The target was a SET domain-containing protein-lysine N-methyltransferase from Saprospirales.

Target sequence: MSLQQAPIFVAYSEVHGKGVFAGRDIEVGEVIEVCPIILFPKDQLADVRKTVLDDYYFDWGEHGEWFAFCMGYGSFYNHSYEPNAEYGMDFDAQTIDFYCIKPIAAGDEILINYNGEADNKEIVWFMK

Starting minibinder: MSLTWEEKLKGLRLLEKRLEEMGASEEAIRDAREAGKNPDAMFEFKRKYFKSNRAFIAILRELQ

Folding the sequences together gives this model.
């Protein structure tokens, strides 16, 4: 039995900074990466805001009390309104899981719409 | 690359202008204007109007 994580690599991106790229063709439904997280509480956020890490934390849960740094390559996936991947949080396993939603050719950048699934507050979420 | 504080402020001013152009509520425009005064105000603004921190950063990058 083998785990079905795709080979991926970090390189400089035309989108922004560094990005995550496919090391082979990746098919819809494949798990790209299962990233463990480091949790931190809200009372440390003021210190995080003083650092470059302010751009990279994920909100952990709906209450604004916990935040997460995604390990592995999880902090490097860049944004696109035409994504080929998505992520989900596994609160029991404490992971952020990235998976393919559109076929990704080897060498292509893996892209997430971080503003996807926004509530219907369309004026504030108008960037599409 | 991460956004410097100054780049975040620039993105925020562009967002404020875009909100005005699209006729967003006065509350949203005021909140965007106030978000740049300190990191706590920016945090409260992102919590109120964005799905997540990652969404906020993505939009600020896109505007620049």
């Amino acid at each position: 039995m083998s785990l079905q994580q795709a080979p991926i690599f970090v390189a400089y991106s035309e989108v922004h900074g560094k990005g995550v790229f496919a090391g082979r063709d990746i098919e819809v439904g494949e798990v790209i990466e299962v990233c463990p997280i480091i949790l931190f509480p809200k009372d440390q956020l003021a210190d995080v805001r003083k650092t470059v890490l302010d751009d990279y934390y994920f909100d952990w849960g709906e209450h604004g009390e916990w935040f997460a740094f995604c390990m592995g390559y999880g902090s490097f996936y860049n944004h696109s309104y035409e994504p080929n991947a998505e992520y989900g949080m596994d609160f029991d396993a404490q992971t952020i899981d990235f998976y393919c939603i559109k076929p990704i050719a080897a060498g292509d950048e893996i892209l997430i719409n971080y503003n996807g699934e926004a509530d219907n507050k369309e004026i504030v979420w108008f960037m599409k | 690359m991460s956004l410097t504080w100054e780049e975040k402020l620039k993105g925020l001013r562009l967002l404020e202008k875009r909100l005005e152009e699209m006729g967003a509520s006065e509350e949203a425009i005021r909140d965007a204007r106030e978000a740049g005064k300190n990191p706590d105000a920016m945090f409260e603004f992102k919590r109120k109007y964005f799905k997540s921190n990652r969404a906020f950063i993505a939009i600020l990058r896109e505007l620049q």

All structures and outcomes here were computed, and none was checked experimentally.

## Candidate 1: K48→E + Y49→F + R61→Q

In helix 3, binder K48 and Y49 only grazed the target. R61, in helix 4, formed a salt bridge with target D55 and hydrogen-bonded to and packed against H16. With these changes, predicted binding came out far weaker than for the parent, the starting design. No reliable pose emerged. Glutamine cannot form that salt bridge, a plausible but unisolated cause.

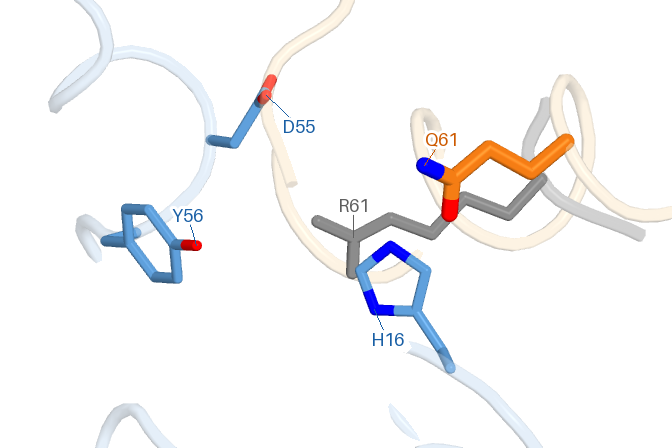
R61→Q near target H16, D55 and Y56, with the old side chain gray, the new one orange and target residues blue. Dashes in these pictures mark polar contacts in a single prediction; the text counts only contacts that most of the models share.

## Candidate 2: L3→F + N53→Y

Binder L3, in the N-terminal loop, hydrogen-bonded through its backbone to target D55. N53, in helix 4, rested on target Y57 and hydrogen-bonded with D54, Y57 and D59. The pair sharply weakened predicted affinity and left the pose uncertain. A bulky ring may have been a poor fit for N53's polar network.

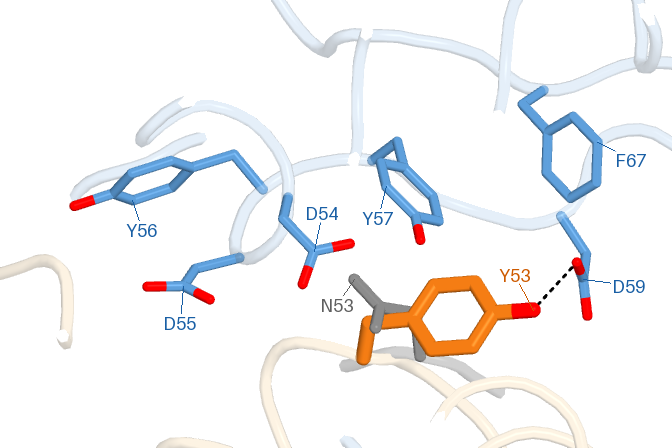
N53→Y near target D54, Y57 and D59.

## Candidate 3: S2→R + F43→Y + K51→R

Binder S2 lay against target V52 and D55, F43 in helix 3 packed against target L45, R49 and F67, and loop residue K51 brushed target Y114, G116 and E117. Applied to the parent, these changes strongly disfavored binding in the model. Without a dependable pose, their effects could not be separated.

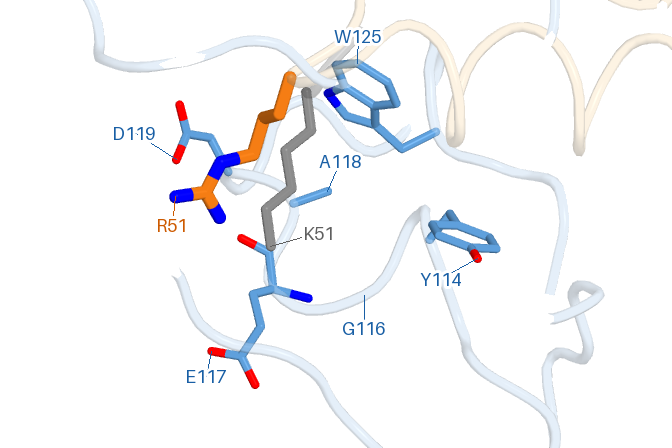
K51→R laid onto the parent's pose, near target Y114, G116 and E117.

## Candidate 4: N53→D + R54→Y

Next to binder N53, R54 sat against target Y56, F58 and Y114, hydrogen-bonding to Y114 and the backbone of Y56 and S75. Predicted binding worsened greatly, with no trustworthy pose. Aspartate may have been repelled by target D54 and D59, and tyrosine may have crowded the aromatic pocket.

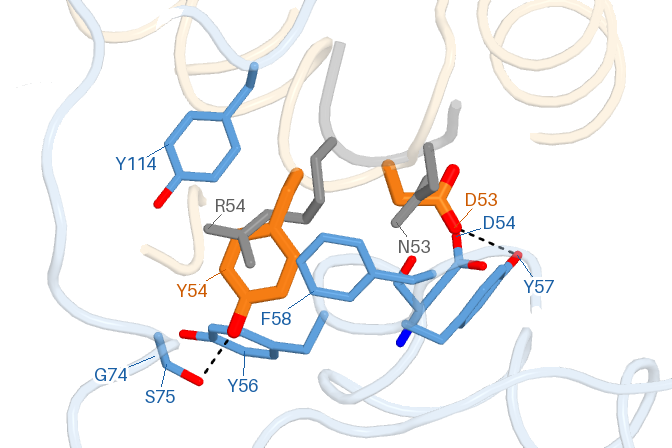
R54→Y and N53→D among target D54, Y56, Y57, F58 and Y114.

## Candidate 5: M1→L + P39→R + K51→Y

Binder M1 made a backbone hydrogen bond to target H16, P39 in helix 3 skimmed target R49, and K51 had only glancing contacts. Modelled binding came out far weaker than for the parent, and the placement was unreliable. An arginine beside target R49 could have been repelled, though the contacts did not establish this.

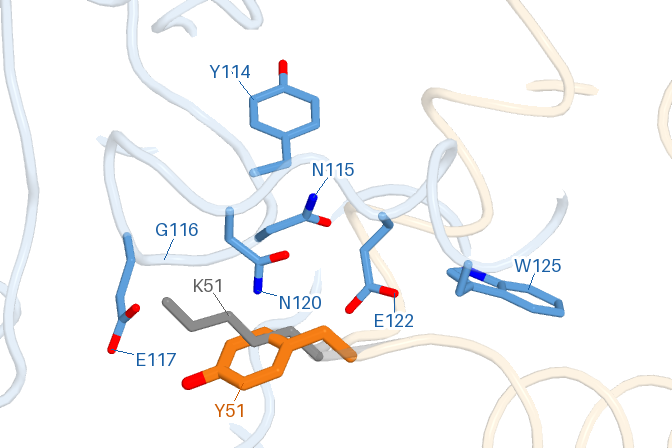
K51→Y near target Y114, N115, G116 and E117.

## Candidate 6: K46→H + R47→E

In helix 3, binder K46 hydrogen-bonded to target Y57, while R47 lightly touched target H63 and G64. These changes weakened predicted affinity and gave no convincing pose. Both removed positive charge near target D59 and E62, which probably suited this acidic region poorly.

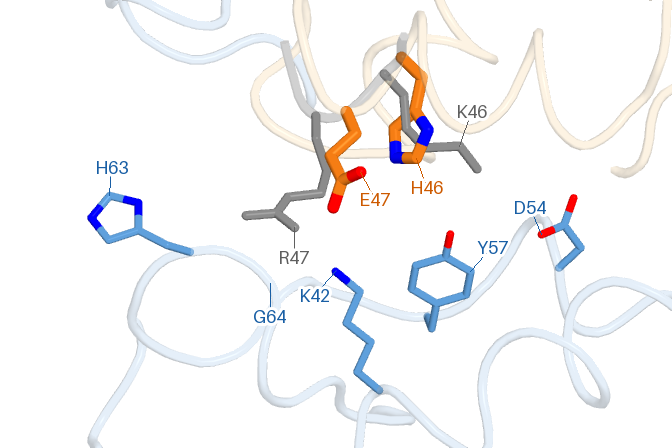
R47→E and K46→H near target Y57, H63 and G64.

## Candidate 7: S2→R + I57→D

Binder S2 and I57, the latter in helix 4, both packed against target D55. Applied to the parent, the pair heavily disfavored predicted binding, and no pose could be trusted. Aspartate would have put like charges together, although S2→R also remained a suspect.

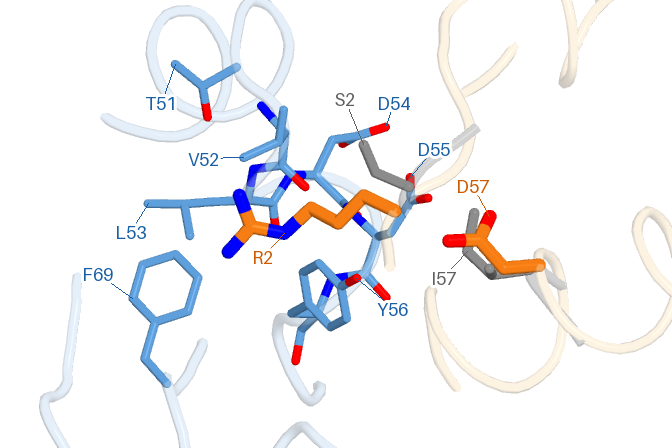
S2→R and I57→D laid onto the parent's pose, near target V52, D54 and D55.

## Candidate 8: K8→R + Y49→M

Binder K8, in helix 1, formed salt bridges with target D54 and D55, while Y49 grazed target V124 and W125. Computed binding became much worse, without a settled pose. Arginine kept the charge, so the contacts offered no clear explanation.

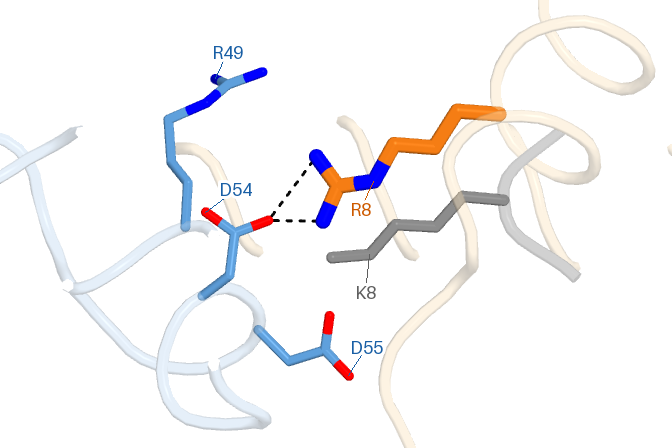
K8→R near target R49, D54 and D55.

## Candidate 9: M1→G + K8→Y

This candidate changed binder M1, hydrogen-bonded to target H16, and K8, paired with target D54 and D55. Predicted binding came out weaker than for the parent. The pose shifted, G1 made only faint contacts and Y8 held none consistently. Binder K46 picked up a salt bridge to target D54, but this and other new contacts apparently did not offset the losses around the N-terminus.

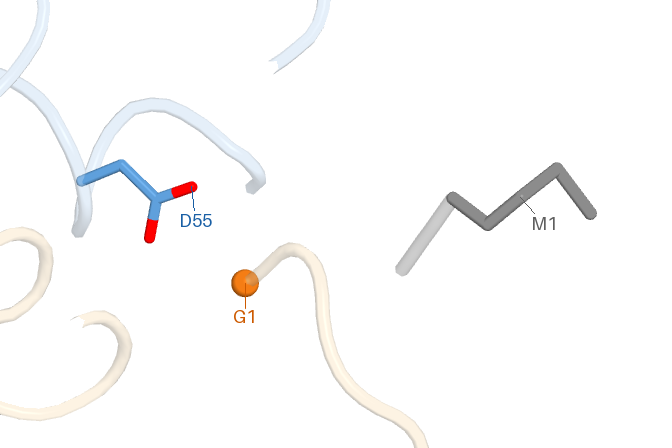
M1→G near target D55, with the old binder laid onto the new pose.

## Candidate 10: D40→V + I59→T

Binder D40, in helix 3, formed a salt bridge with target R49, and I59, in helix 4, packed against target M127. The changes greatly weakened predicted affinity and left no credible pose. Valine removed a charge partner and threonine shrank a hydrophobic contact, so either could have been responsible.

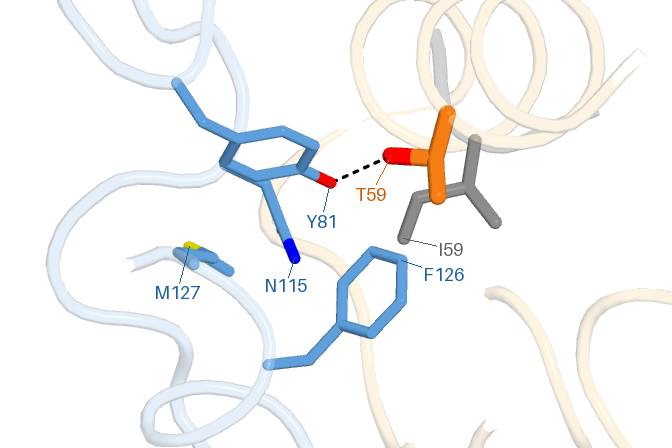
I59→T near target F126 and M127.

## Candidate 11: R54→K + I57→E

Binder R54 occupied the target's aromatic pocket, and I57 leaned on target D55. Applied to the parent, this pair strongly disfavored modelled binding, and the pose was again doubtful. Glutamate probably repelled D55, while lysine's compact charge may have been hard to bury.

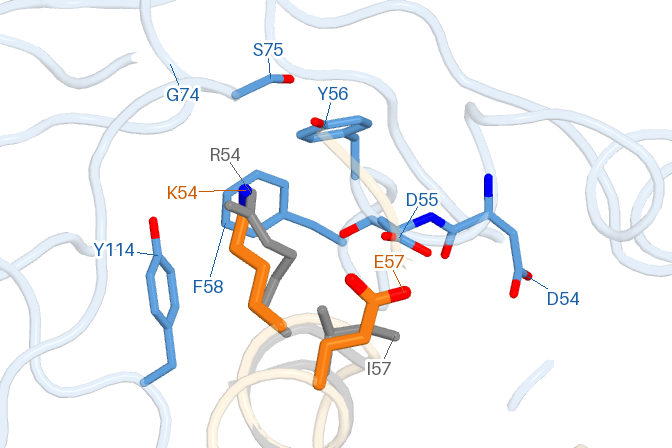
R54→K and I57→E laid onto the parent's pose, near target D55, Y56, F58 and Y114.

## Candidate 12: F43→Y + N53→Q + R54→L

Binder F43 packed against target L45, R49 and F67, N53 bonded with target D54, Y57 and D59, and R54 filled the pocket of target Y56, F58 and Y114. Predicted binding improved, and this candidate became the parent.

Y43 and L54 kept the old packing partners, though L54 gave up arginine's hydrogen bonds. Q53 hydrogen-bonded to target Y57 and the D54 backbone. Binder K51 gained a backbone hydrogen bond to target N115 and packed against N115 and G116, while binder K46 lost its bond to Y57. Leucine may have filled the pocket without the cost of burying a charge, but no change was tested alone.

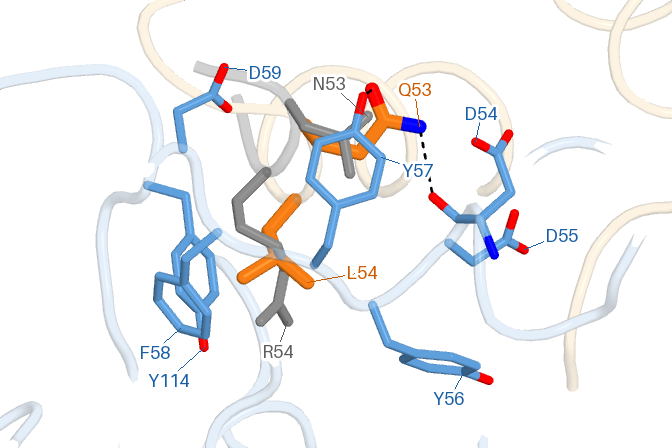
R54→L and N53→Q among target D54, Y56, Y57, F58 and Y114.

## Candidate 13: Y49→M + I57→Y + R61→L

Binder Y49 now brushed target N115 and F126, I57 packed against target D55, and R61 engaged target D55 and H16. Predicted binding came out far weaker than for the new parent, with no reliable pose. Losing R61's salt bridge was again a possible cause, as was crowding by tyrosine.

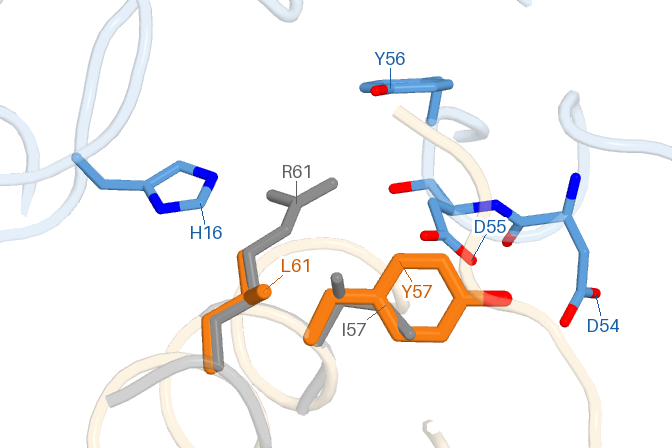
R61→L and I57→Y laid onto the parent's pose, near target H16 and D55.

## Candidate 14: A24→Q + A28→K + Y43→H

Binder A24, in a loop, and A28, in helix 2, had no lasting target contacts, whereas Y43 packed against target L45, R49 and F67. The set sharply weakened computed affinity. Q24 and K28 stayed uninvolved. H43 hydrogen-bonded to R49 but no longer reached F67, and binder K51 lost its bond to target N115. The smaller, more polar ring probably covered this patch less well.

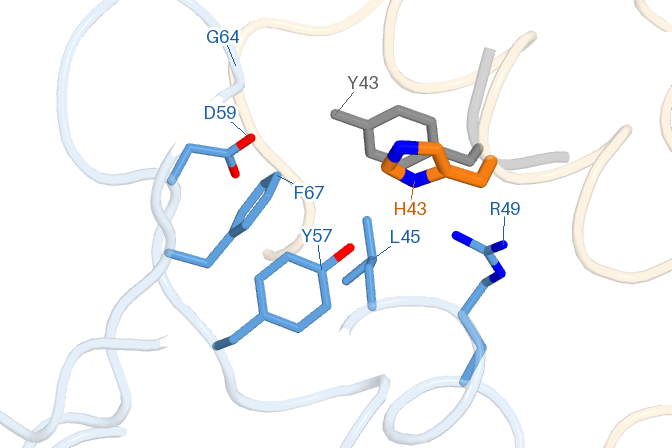
Y43→H near target L45, R49 and F67.

## Candidate 15: L3→I + R47→M

Binder L3 had its backbone bond to target D55, and R47 skimmed target E62, H63 and G64. Applied to the parent, the pair strongly disfavored predicted binding. Neither new residue held a steady contact. Despite some new packing elsewhere, binder S2 lost target V52, Y43 lost target F67 and K46 lost a salt bridge to target D59, suggesting that the disturbance had spread.

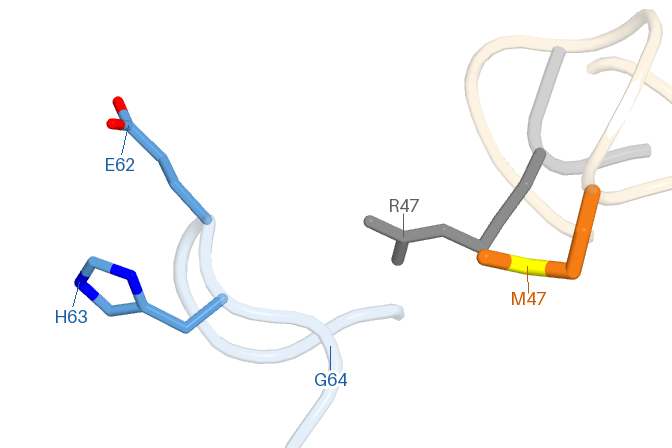
R47→M near target E62, H63 and G64.

## Candidate 16: M22→F + K51→F

Binder M22, in helix 1, packed against target W125, while K51 lay on target N115 and G116 with a backbone bond to N115. Modelled binding worsened greatly. F22 packed against target F126 instead, and F51 kept the packing but lost the hydrogen bond. A ring may have seated this loop less well than lysine, though F22 could also have contributed.

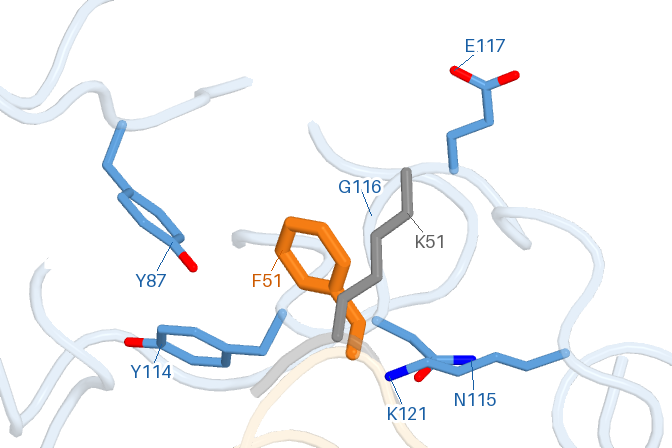
K51→F near target N115, G116 and E117.

## Candidate 17: M1→T + K46→R

Binder M1 by now only grazed target H16, D55 and Y56, and K46 formed a salt bridge with target D59. Predicted binding came out stronger than for the parent, and both changes were kept.

T1 merely brushed Y56, while R46 retained the salt bridge and added a hydrogen bond to target Y57. Binder R18 and L63 gained packing against target F126, and S25 bonded to target E122. Arginine's broad charged tip, able to reach both D59 and Y57, was a likely contributor, though it was not isolated.

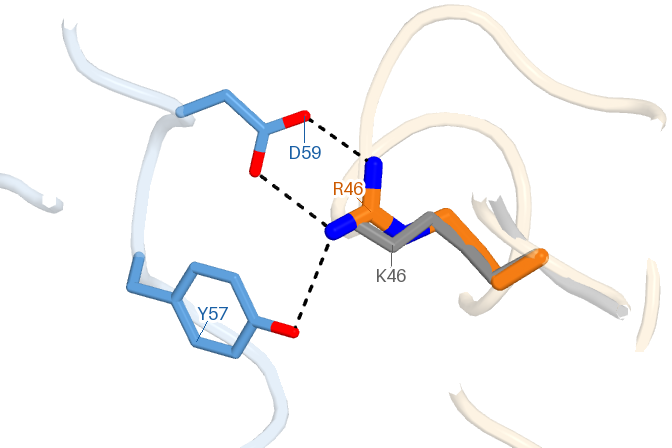
K46→R near target Y57 and D59.

## Candidate 18: S52→I + I57→F

Binder S52, in the loop before helix 4, hydrogen-bonded to the backbone of target Y114, and I57 packed against target D55. The pair greatly weakened predicted affinity, leaving the placement unresolved. Isoleucine lacks serine's hydroxyl, and phenylalanine may have been too bulky beside D55.

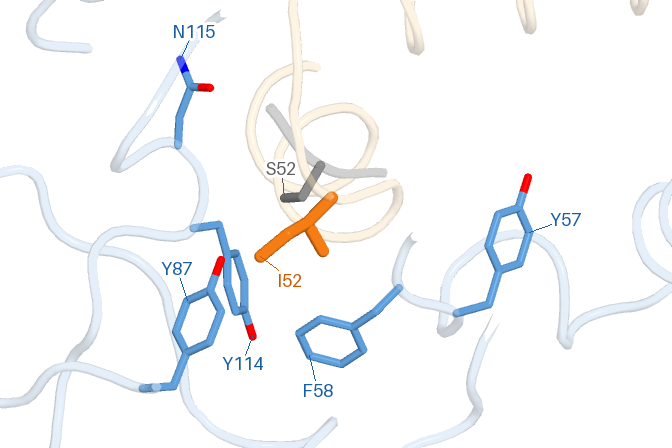
S52→I near target Y114 and N115.

## Candidate 19: L3→P + I59→L

Binder L3 hydrogen-bonded through its backbone to target D55, and I59 packed against target F126 and M127. Applied to the parent, these changes favored predicted binding and were kept.

P3 gave up that bond but packed against target T51 and V52, while L59 retained only M127. Binder S2 traded its packing for hydrogen bonds to the backbone of target R49 and T51, T4 bonded to target D55, and Q53 lost its bond to target Y57. Proline may have stiffened the N-terminus into a better fit, which isoleucine and phenylalanine would not do, though L59's share was unknown.

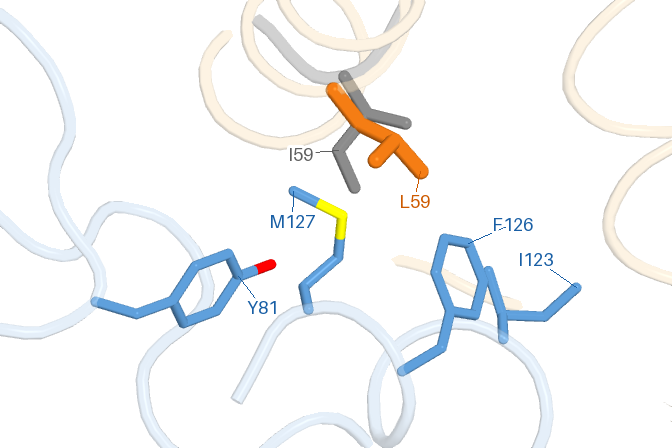
I59→L near target I123, F126 and M127.

## The final design and the target's preferences

Candidate 19 was the best overall, with a confidently modelled interface and far stronger predicted binding than the start. It carried M1→T + L3→P + F43→Y + K46→R + N53→Q + R54→L + I59→L.

Final sequence: TSPTWEEKLKGLRLLEKRLEEMGASEEAIRDAREAGKNPDAMYEFRRKYFKSQLAFIALLRELQ

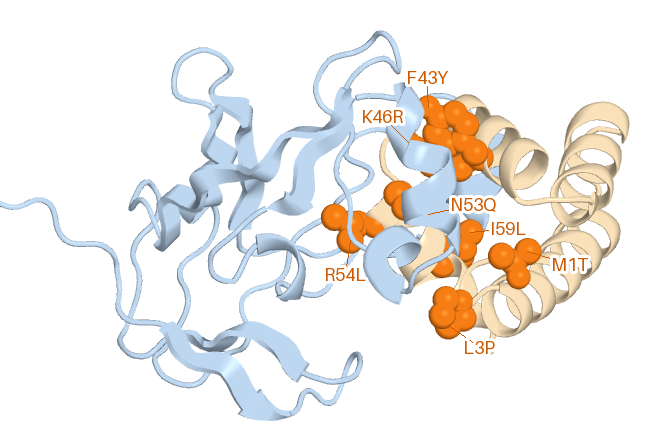
The final complex, with the target pale blue, the binder pale orange and side chains differing from the start as orange spheres.

Since changes always came in groups, single-position preferences were inferences. The predictions favored leucine at binder position 54 against target Y56, F58 and Y114, flanked by glutamine at 53 and serine at 52 to bond with the target backbone. They also favored a six-membered aromatic ring at binder 43 against target L45, R49 and F67, an aliphatic side chain at 59 against target M127, and proline at 3 against target T51 and V52.

Around this packing, the models favored complementary charges: binder K8 and R61 at the target's D54/D55 patch, binder R46 and R47 at target D59, and binder D40 at target R49. They disfavored candidates that removed these charges, put acids at binder 53 or 57, or placed aromatic rings at binder 51, 53, 54 or 57.